Biochemist: What are the target and the starting design, and how do they fit together?

Target, a bacterial 4Fe-4S ferredoxin: MLIDLDKCTGCNACVVACHVENNVPIRSEREVIRGHGQHWIRIERYWEGEGEAQRATFLPMLCQQCSNAPCEPVCPVYASVHSERENLNLQVYNRCVGTRFCGNNCPYRARQFNWFAPQFEGPITEMLNPDVTVRSGGVMEKCTFCVQRIRRVEEDALVEGRPLRDGEMVPACAQTCPTSAIVFGDRSDPQSKVAQRLGGQREFQVLEHLGTAPNVYYLKAGGSDGGAG

Starting minibinder: YGTKAKVEVERDPDGDYIITGVLYESKYSRSGERVYYAGAAKYYLNDNGPSLLMMKFRTKNEEKALKIFIEFIEELL

Modelled complex:
Amino acid sequence: MLIDLDKCTGCNACVVACHVENNVPIRSEREVIRGHGQHWIRIERYWEGEGEAQRATFLPMLCQQCSNAPCEPVCPVYASVHSERENLNLQVYNRCVGTRFCGNNCPYRARQFNWFAPQFEGPITEMLNPDVTVRSGGVMEKCTFCVQRIRRVEEDALVEGRPLRDGEMVPACAQTCPTSAIVFGDRSDPQSKVAQRLGGQREFQVLEHLGTAPNVYYLKAGGSDGGAG
Amino acid sequence: YGTKAKVEVERDPDGDYIITGVLYESKYSRSGERVYYAGAAKYYLNDNGPSLLMMKFRTKNEEKALKIFIEFIEELL
Repeated sequence: MLIDLDKCTGCNACVVACHVENNVPIRSEREVIRGHGQHWIRIERYWEGEGEAQRATFLPMLCQQCSNAPCEPVCPVYASVHSERENLNLQVYNRCVGTRFCGNNCPYRARQFNWFAPQFEGPITEMLNPDVTVRSGGVMEKCTFCVQRIRRVEEDALVEGRPLRDGEMVPACAQTCPTSAIVFGDRSDPQSKVAQRLGGQREFQVLEHLGTAPNVYYLKAGGSDGGAG
Repeated sequence: YGTKAKVEVERDPDGDYIITGVLYESKYSRSGERVYYAGAAKYYLNDNGPSLLMMKFRTKNEEKALKIFIEFIEELL
């Protein structure tokens, strides 16, 4: 996944779309105001520069789908697993016993714990996405790169006997981004839009010095010189 | 390729919150049918971070989805 920070306006369309697509629990206005909101993708504000030269930049933050994920080895019941074919970190909800060690070991703070059983009132229960499992209280959840969409596209390609096509899968966050700041694709495919936009001086990853090997790539906003994160 | 989306962003004139609505078509349903999703939320800009109150709707009818999308934004104002 590629995120162009020069295009991000901080509008939260990706946050709303992720809630709608992935059945992310809805909190009361009172709980959200108190900072107890639950989101798989969030817009972080970072200050760059010093003193009067300080600038705010917006950083969409979600699970980085790390190739060397620190959350996977710390789970005592192996509920945090790596999907080798898709290169995703996935949560096996029926194994999760709520230790939260995975959340404590995520340097991106991407994992969201369900302290209570999700409450979906009346008409909202009829409007849930049936292709996405609703999580229970006491389990950990996070961004999956919309794995339900990935697997749908993989099944179509398998039935048709063809490889996946670039742009065939679009996660809900990318689909709804009004500035097209979020691009999804396979970096290993040199013809993909993601691969063609990466490799320049604007490219960086967040906290890559920790050896997590993130699979979310960012393009620096506005000629910043401090982009390593 | 059939992935349509509309986004509406409304700012409170008093500057206390922002309302964001989305409307998108999904072609990824297991049934193979095209489904429209609408959702809207508001969040408060403060030191405690953004707050989000959420509404969502799902339908196969594009015109109904657009109507509900507008109603969600108006209800949150």

Structural biologist: The binder lays its strands across the target helix bearing Ala13, Val16 and Val20, and against target Gln175 and Thr176. A binder loop extends toward target Arg149 and Arg152, while the fourth strand reaches target Met127. All structures and binding effects here are computed, and none has been checked by experiment.

Biochemist: What happens with tyrosines 28 and 37 to phenylalanine, plus leucine 52 to tyrosine?

Structural biologist: Computed binding goes down, and no reliable pose emerges. In the parent, binder Tyr28 hydrogen-bonds to the backbone of target Glu168 and Val170, and binder Tyr37 rests on target Val20 and Asn129. Phenylalanine lacks the hydroxyl, a plausible cost at 28, though the substitutions cannot be separated.

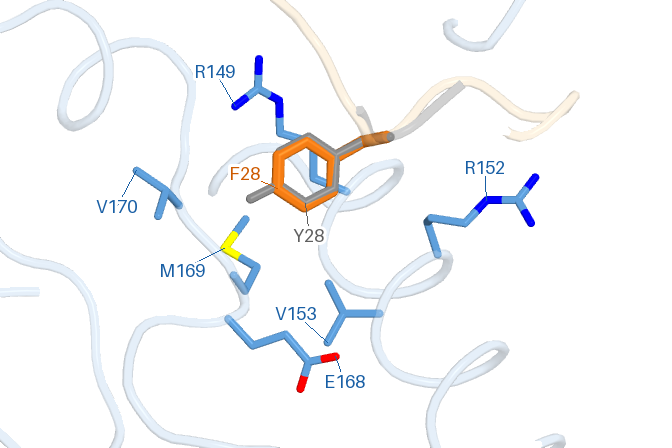
Tyrosine 28 to phenylalanine near target Arg149, Glu168 and Val170, with the old side chain gray, the new one orange and target residues blue. Dashes in these pictures mark polar contacts in a single prediction; the text follows the consensus of the predictions, so the two can differ.

Biochemist: And threonine 3 to serine, serine 29 to arginine, tyrosine 43 to leucine and leucine 52 to isoleucine?

Structural biologist: That variant is computed to be unfavorable. Binder Arg29 gains a salt bridge to target Asp131, and binder Ile52 meets target His19, Ile26 and His39. But Leu43 only grazes target Asn12, where tyrosine packed, and binder Lys4 and Ala5 lose contact with target Gln175. Those losses may outweigh the gains.

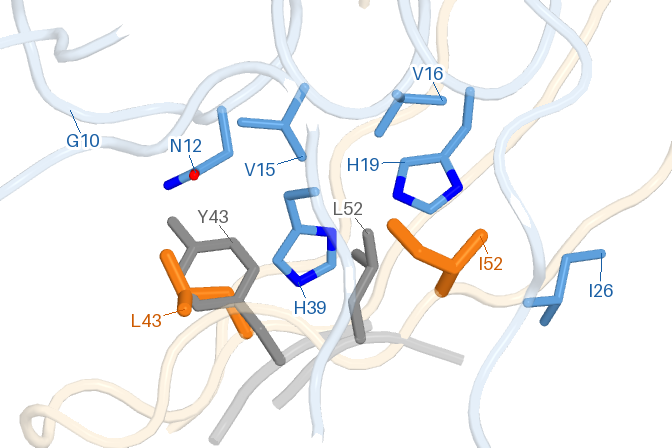
Leucine 52 to isoleucine and tyrosine 43 to leucine, with target Asn12, His19, Ile26 and His39.

Biochemist: What about glycine 2 to leucine?

Structural biologist: It is predicted to boost binding greatly, and this variant becomes the parent. Neither residue keeps steady contact with the target, but the first strand settles differently. Binder Thr3 gains target Thr176, binder Val7 gains target Cys11, and binder Ala5 trades target Gln175 and Thr176 for Pro178. Replacing flexible glycine may steady the strand, although that is an inference.

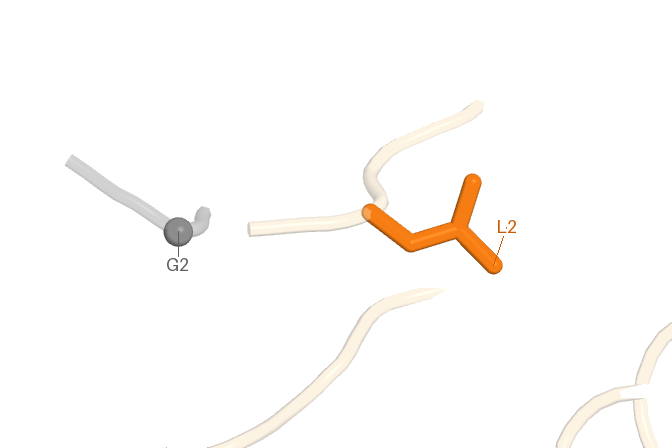
Glycine 2 to leucine, with the earlier binder overlaid on the new pose and no target residue near enough to draw.

Biochemist: How about threonine 3 to serine and serine 29 to arginine, now with glycine 39 to leucine?

Structural biologist: Computed binding goes down sharply. Binder Leu39 presses on target Val16 and Val20, which glycine hardly reached, and the pose shifts. Binder Val22 loses target Ala17 and Thr176, while binder Ser3 hydrogen-bonds to target Thr176 instead of Gln175. Leucine may wedge the sheet off the helix, but it is not tested alone.

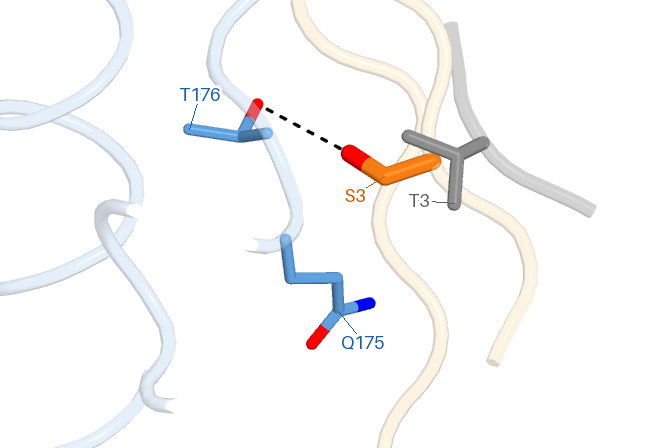
Threonine 3 to serine beside target Gln175 and Thr176.

Biochemist: Take alanine 40 to threonine, aspartate 47 to glutamate, proline 50 to glutamine and phenylalanine 57 to tyrosine.

Structural biologist: Together they are computed to be strongly unfavorable, leaving the binder's placement uncertain. In the parent, binder Pro50 touches target Val32 and binder Phe57 touches target Glu126, while positions 40 and 47 make only marginal contact. These contacts do not identify a cause.

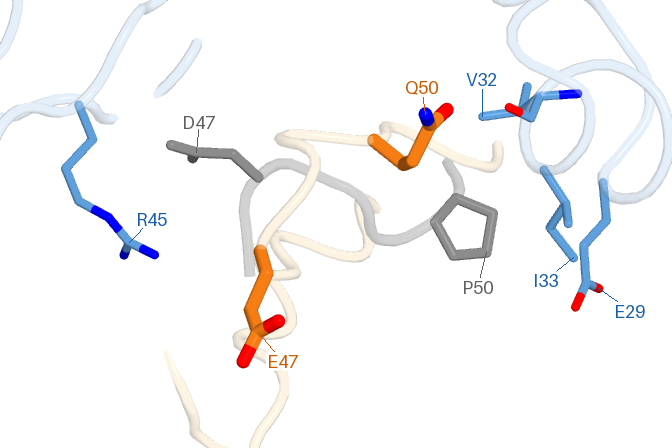
Proline 50 to glutamine and aspartate 47 to glutamate, overlaid on the parent's pose near target Val32 and Arg45.

Biochemist: What does alanine 5 to glycine do?

Structural biologist: It is predicted to diminish binding greatly. Binder Ala5 sat against target Pro178, and glycine holds no steady contact. Binder Thr3 also lets go of target Gln175 and Thr176, although binder Lys4 gains a hydrogen bond to target Ser180. Losing the methyl group probably removes a small hydrophobic contact and loosens the strand.

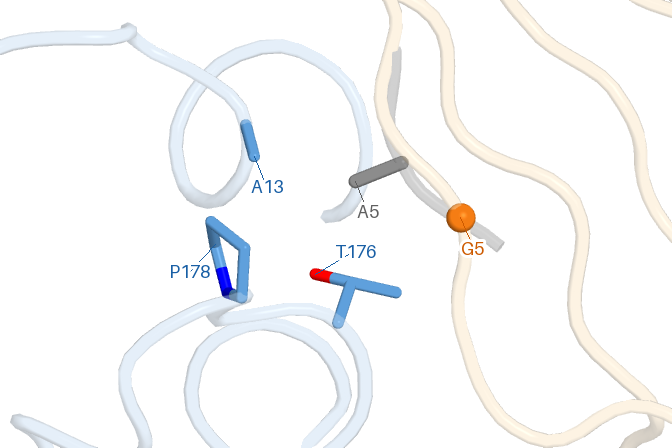
Alanine 5 to glycine, with target Ala13, Thr176 and Pro178.

Biochemist: And valine 7 to isoleucine, leucine 52 to asparagine and arginine 58 to lysine?

Structural biologist: Computed binding goes down. Binder Ile7 keeps target Cys11, and position 52 stays peripheral. Binder Arg58 paired backbone to backbone with target Glu126 and lay against target Pro130; lysine instead hydrogen-bonds to the backbone of target Glu126 and Leu128. Binder Met54 and Lys56 both lose target His19, so a disturbed fourth strand may be responsible.

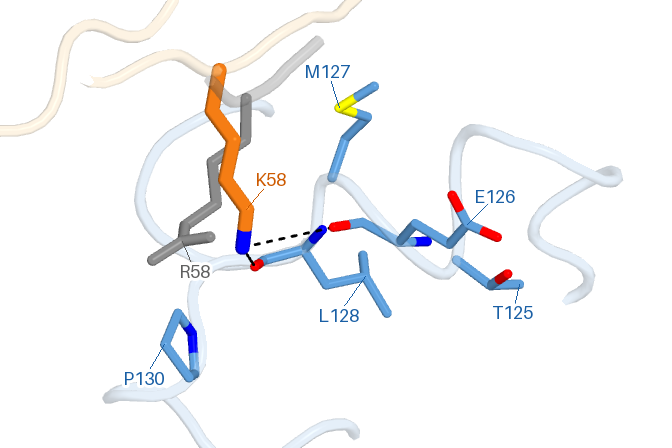
Arginine 58 to lysine among target Glu126, Met127, Leu128 and Pro130.

Biochemist: What of methionine 54 to glutamine, arginine 58 to alanine and lysine 64 to glutamate?

Structural biologist: The set is computed to be highly unfavorable, with no dependable pose. Binder Met54 packed against target His19 and Ile26, a site likely less suited to polar glutamine. Alanine lacks arginine's reach toward target Pro130, and binder Glu64 could put a like charge near target Glu126. Any of these might contribute.

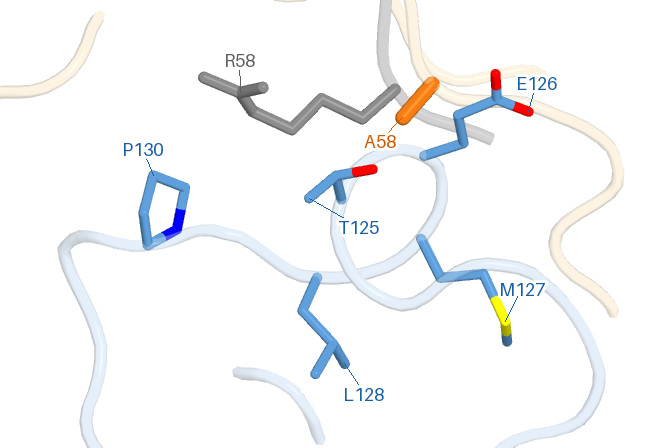
Arginine 58 to alanine, overlaid on the parent's pose near target Glu126 and Pro130.

Biochemist: How does proline 50 to isoleucine fare?

Structural biologist: Computed binding is essentially unchanged, so the parent stays. Both side chains touch target Val32, suggesting that this loop contact does not require proline's ring.

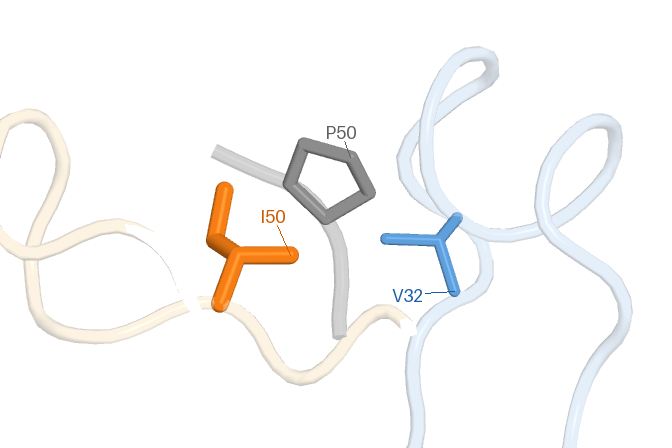
Proline 50 to isoleucine beside target Val32, with the earlier binder overlaid on the new pose.

Biochemist: Consider threonine 3 to leucine, tyrosine 24 to lysine, tyrosine 37 to valine and lysine 56 to leucine.

Structural biologist: They are predicted to diminish binding severely, and the model cannot place the binder with confidence. Binder Tyr24 lay among target Ala17, Val20, Gln175 and Thr176 and hydrogen-bonded to target Glu21. Binder Thr3, Tyr37 and Lys56 hydrogen-bonded to target Gln175, Asn129 and the His19 backbone, respectively. Lysine cannot replace the flat ring, and the other new side chains cannot hydrogen-bond, but their individual costs are unknown.

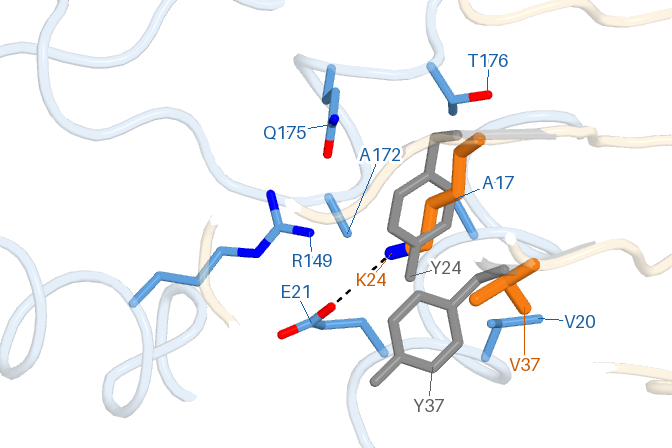
Tyrosine 24 to lysine and tyrosine 37 to valine, with target Ala17, Val20, Glu21 and Gln175.

Biochemist: What about lysine 27 to arginine, asparagine 48 to glutamine, proline 50 to glutamine and serine 51 to methionine?

Structural biologist: Computed binding goes up, and all four pass into the new parent. Binder Met51 reaches target His19 and His39, whereas serine only brushed target Val32. Binder Gln50 keeps the Val32 contact, and positions 27 and 48 have no steady partner. Methionine's flexible, sulfur-containing chain suits histidine rings, making it a plausible contributor, though no variant isolates it.

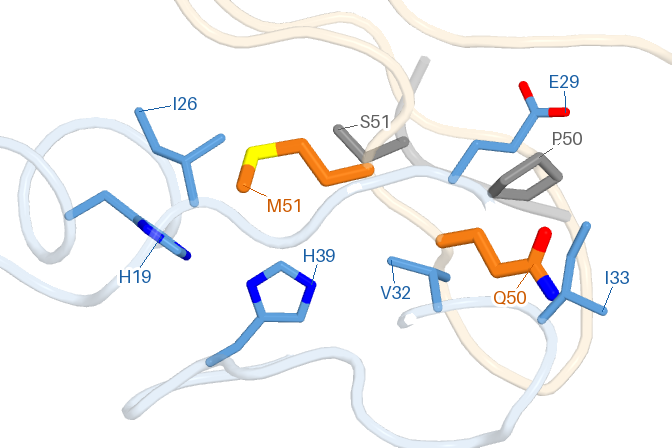
Serine 51 to methionine and proline 50 to glutamine, with target His19, Val32 and His39.

Biochemist: And alanine 38 to lysine?

Structural biologist: That substitution is computed to be very unfavorable, and no trustworthy pose remains. Binder Ala38 only skims target Val20, so lost contact explains little. A long, charged side chain may crowd the interface or disturb the binder's own fold.

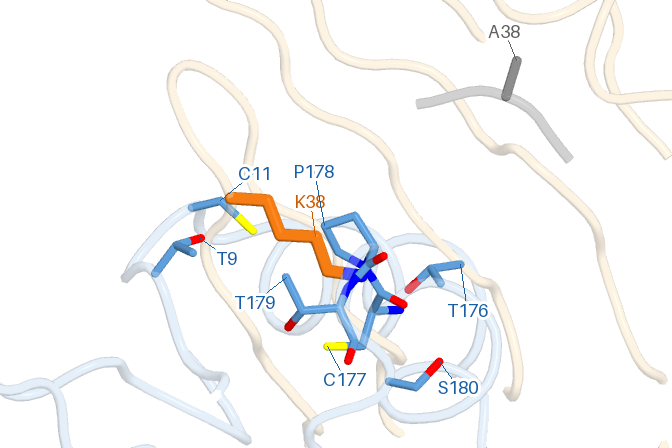
Alanine 38 to lysine, overlaid on the parent's pose, with target Cys11, Thr176 and Pro178.

Biochemist: What follows from threonine 20 to valine?

Structural biologist: It is predicted to leave binding about level, and the parent is retained. Binder Val20 gives up threonine's hydrogen bond to the target Cys11 backbone and its contact with target Val16, but still packs against target Asn12 and Ala13. The similar shape seems sufficient without the hydroxyl.

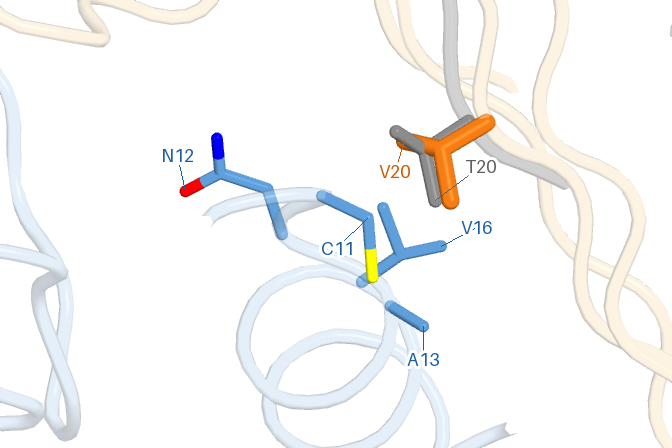
Threonine 20 to valine, with target Cys11, Asn12, Ala13 and Val16.

Biochemist: And threonine 20 to valine together with tyrosine 43 to phenylalanine and lysine 56 to arginine?

Structural biologist: This combination is predicted to boost binding and becomes the parent. Binder Arg56 hydrogen-bonds to the backbone of target His19 and Val24, bonds that lysine lacked in the preceding parent, and keeps target Phe120 and Met127. Its guanidinium group is well suited to bridging carbonyls. Binder Phe43 preserves the ring's contacts with target Asn12, Val15 and Val16. Since valine alone is neutral, the gain probably involves 43 or 56.

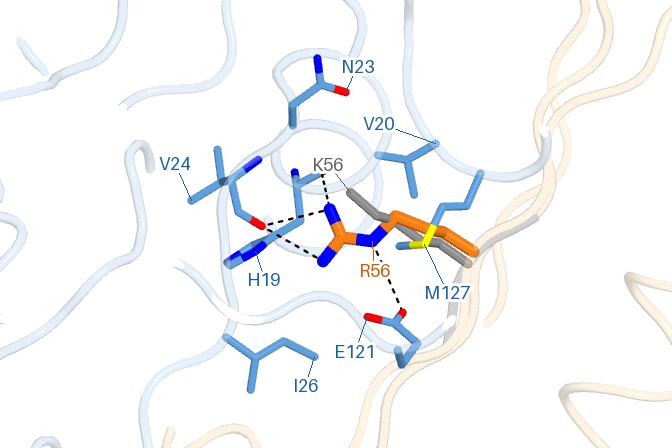
Lysine 56 to arginine near target His19, Val24 and Met127.

Biochemist: What about phenylalanine 57 to methionine?

Structural biologist: Computed binding hardly moves, so phenylalanine stays. Its ring lay against target Glu126, while methionine only grazes target Met127, suggesting that this contact contributes little.

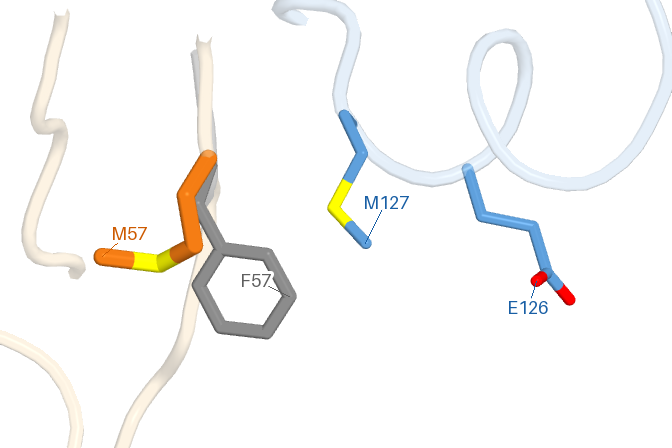
Phenylalanine 57 to methionine beside target Glu126 and Met127.

Biochemist: Which design comes out best overall?

Structural biologist: The one carrying Leu2, Val20, Arg27, Phe43, Gln48, Gln50, Met51 and Arg56. Its modeled interface is confident, and its predicted binding is far better than the starting design's.

Final sequence: YLTKAKVEVERDPDGDYIIVGVLYESRYSRSGERVYYAGAAKFYLNDQGQMLLMMRFRTKNEEKALKIFIEFIEELL

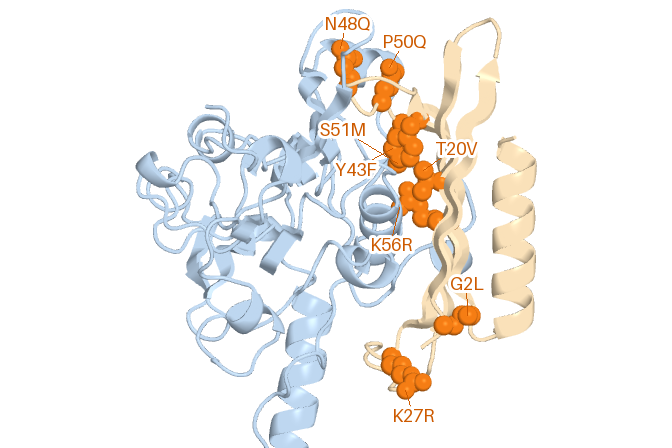
The final complex, with the target pale blue, the binder pale orange and side chains that differ from the start as orange spheres.

Biochemist: So what does this target want from a binder?

Structural biologist: The predictions favor a close-fitting sheet, with binder Val20, Val22, Phe43 and Met54 giving nonpolar cover to the helix around target Val16. Tyrosines at binder positions 24, 28 and 37 combine packing with hydrogen bonds. Methionine at 51 meets the target's histidines, and arginines at 56 and 58 engage its backbone, though support for these choices comes from grouped substitutions.

On the binder's first strand, the models prefer leucine to glycine at 2, and alanine at 5 against target Pro178. Positions 50 and 57 tolerate some change. The predictions argue against glycine at 5, lysine at 38, probably bulk at 39, and stripping the tyrosines of their rings or hydroxyls.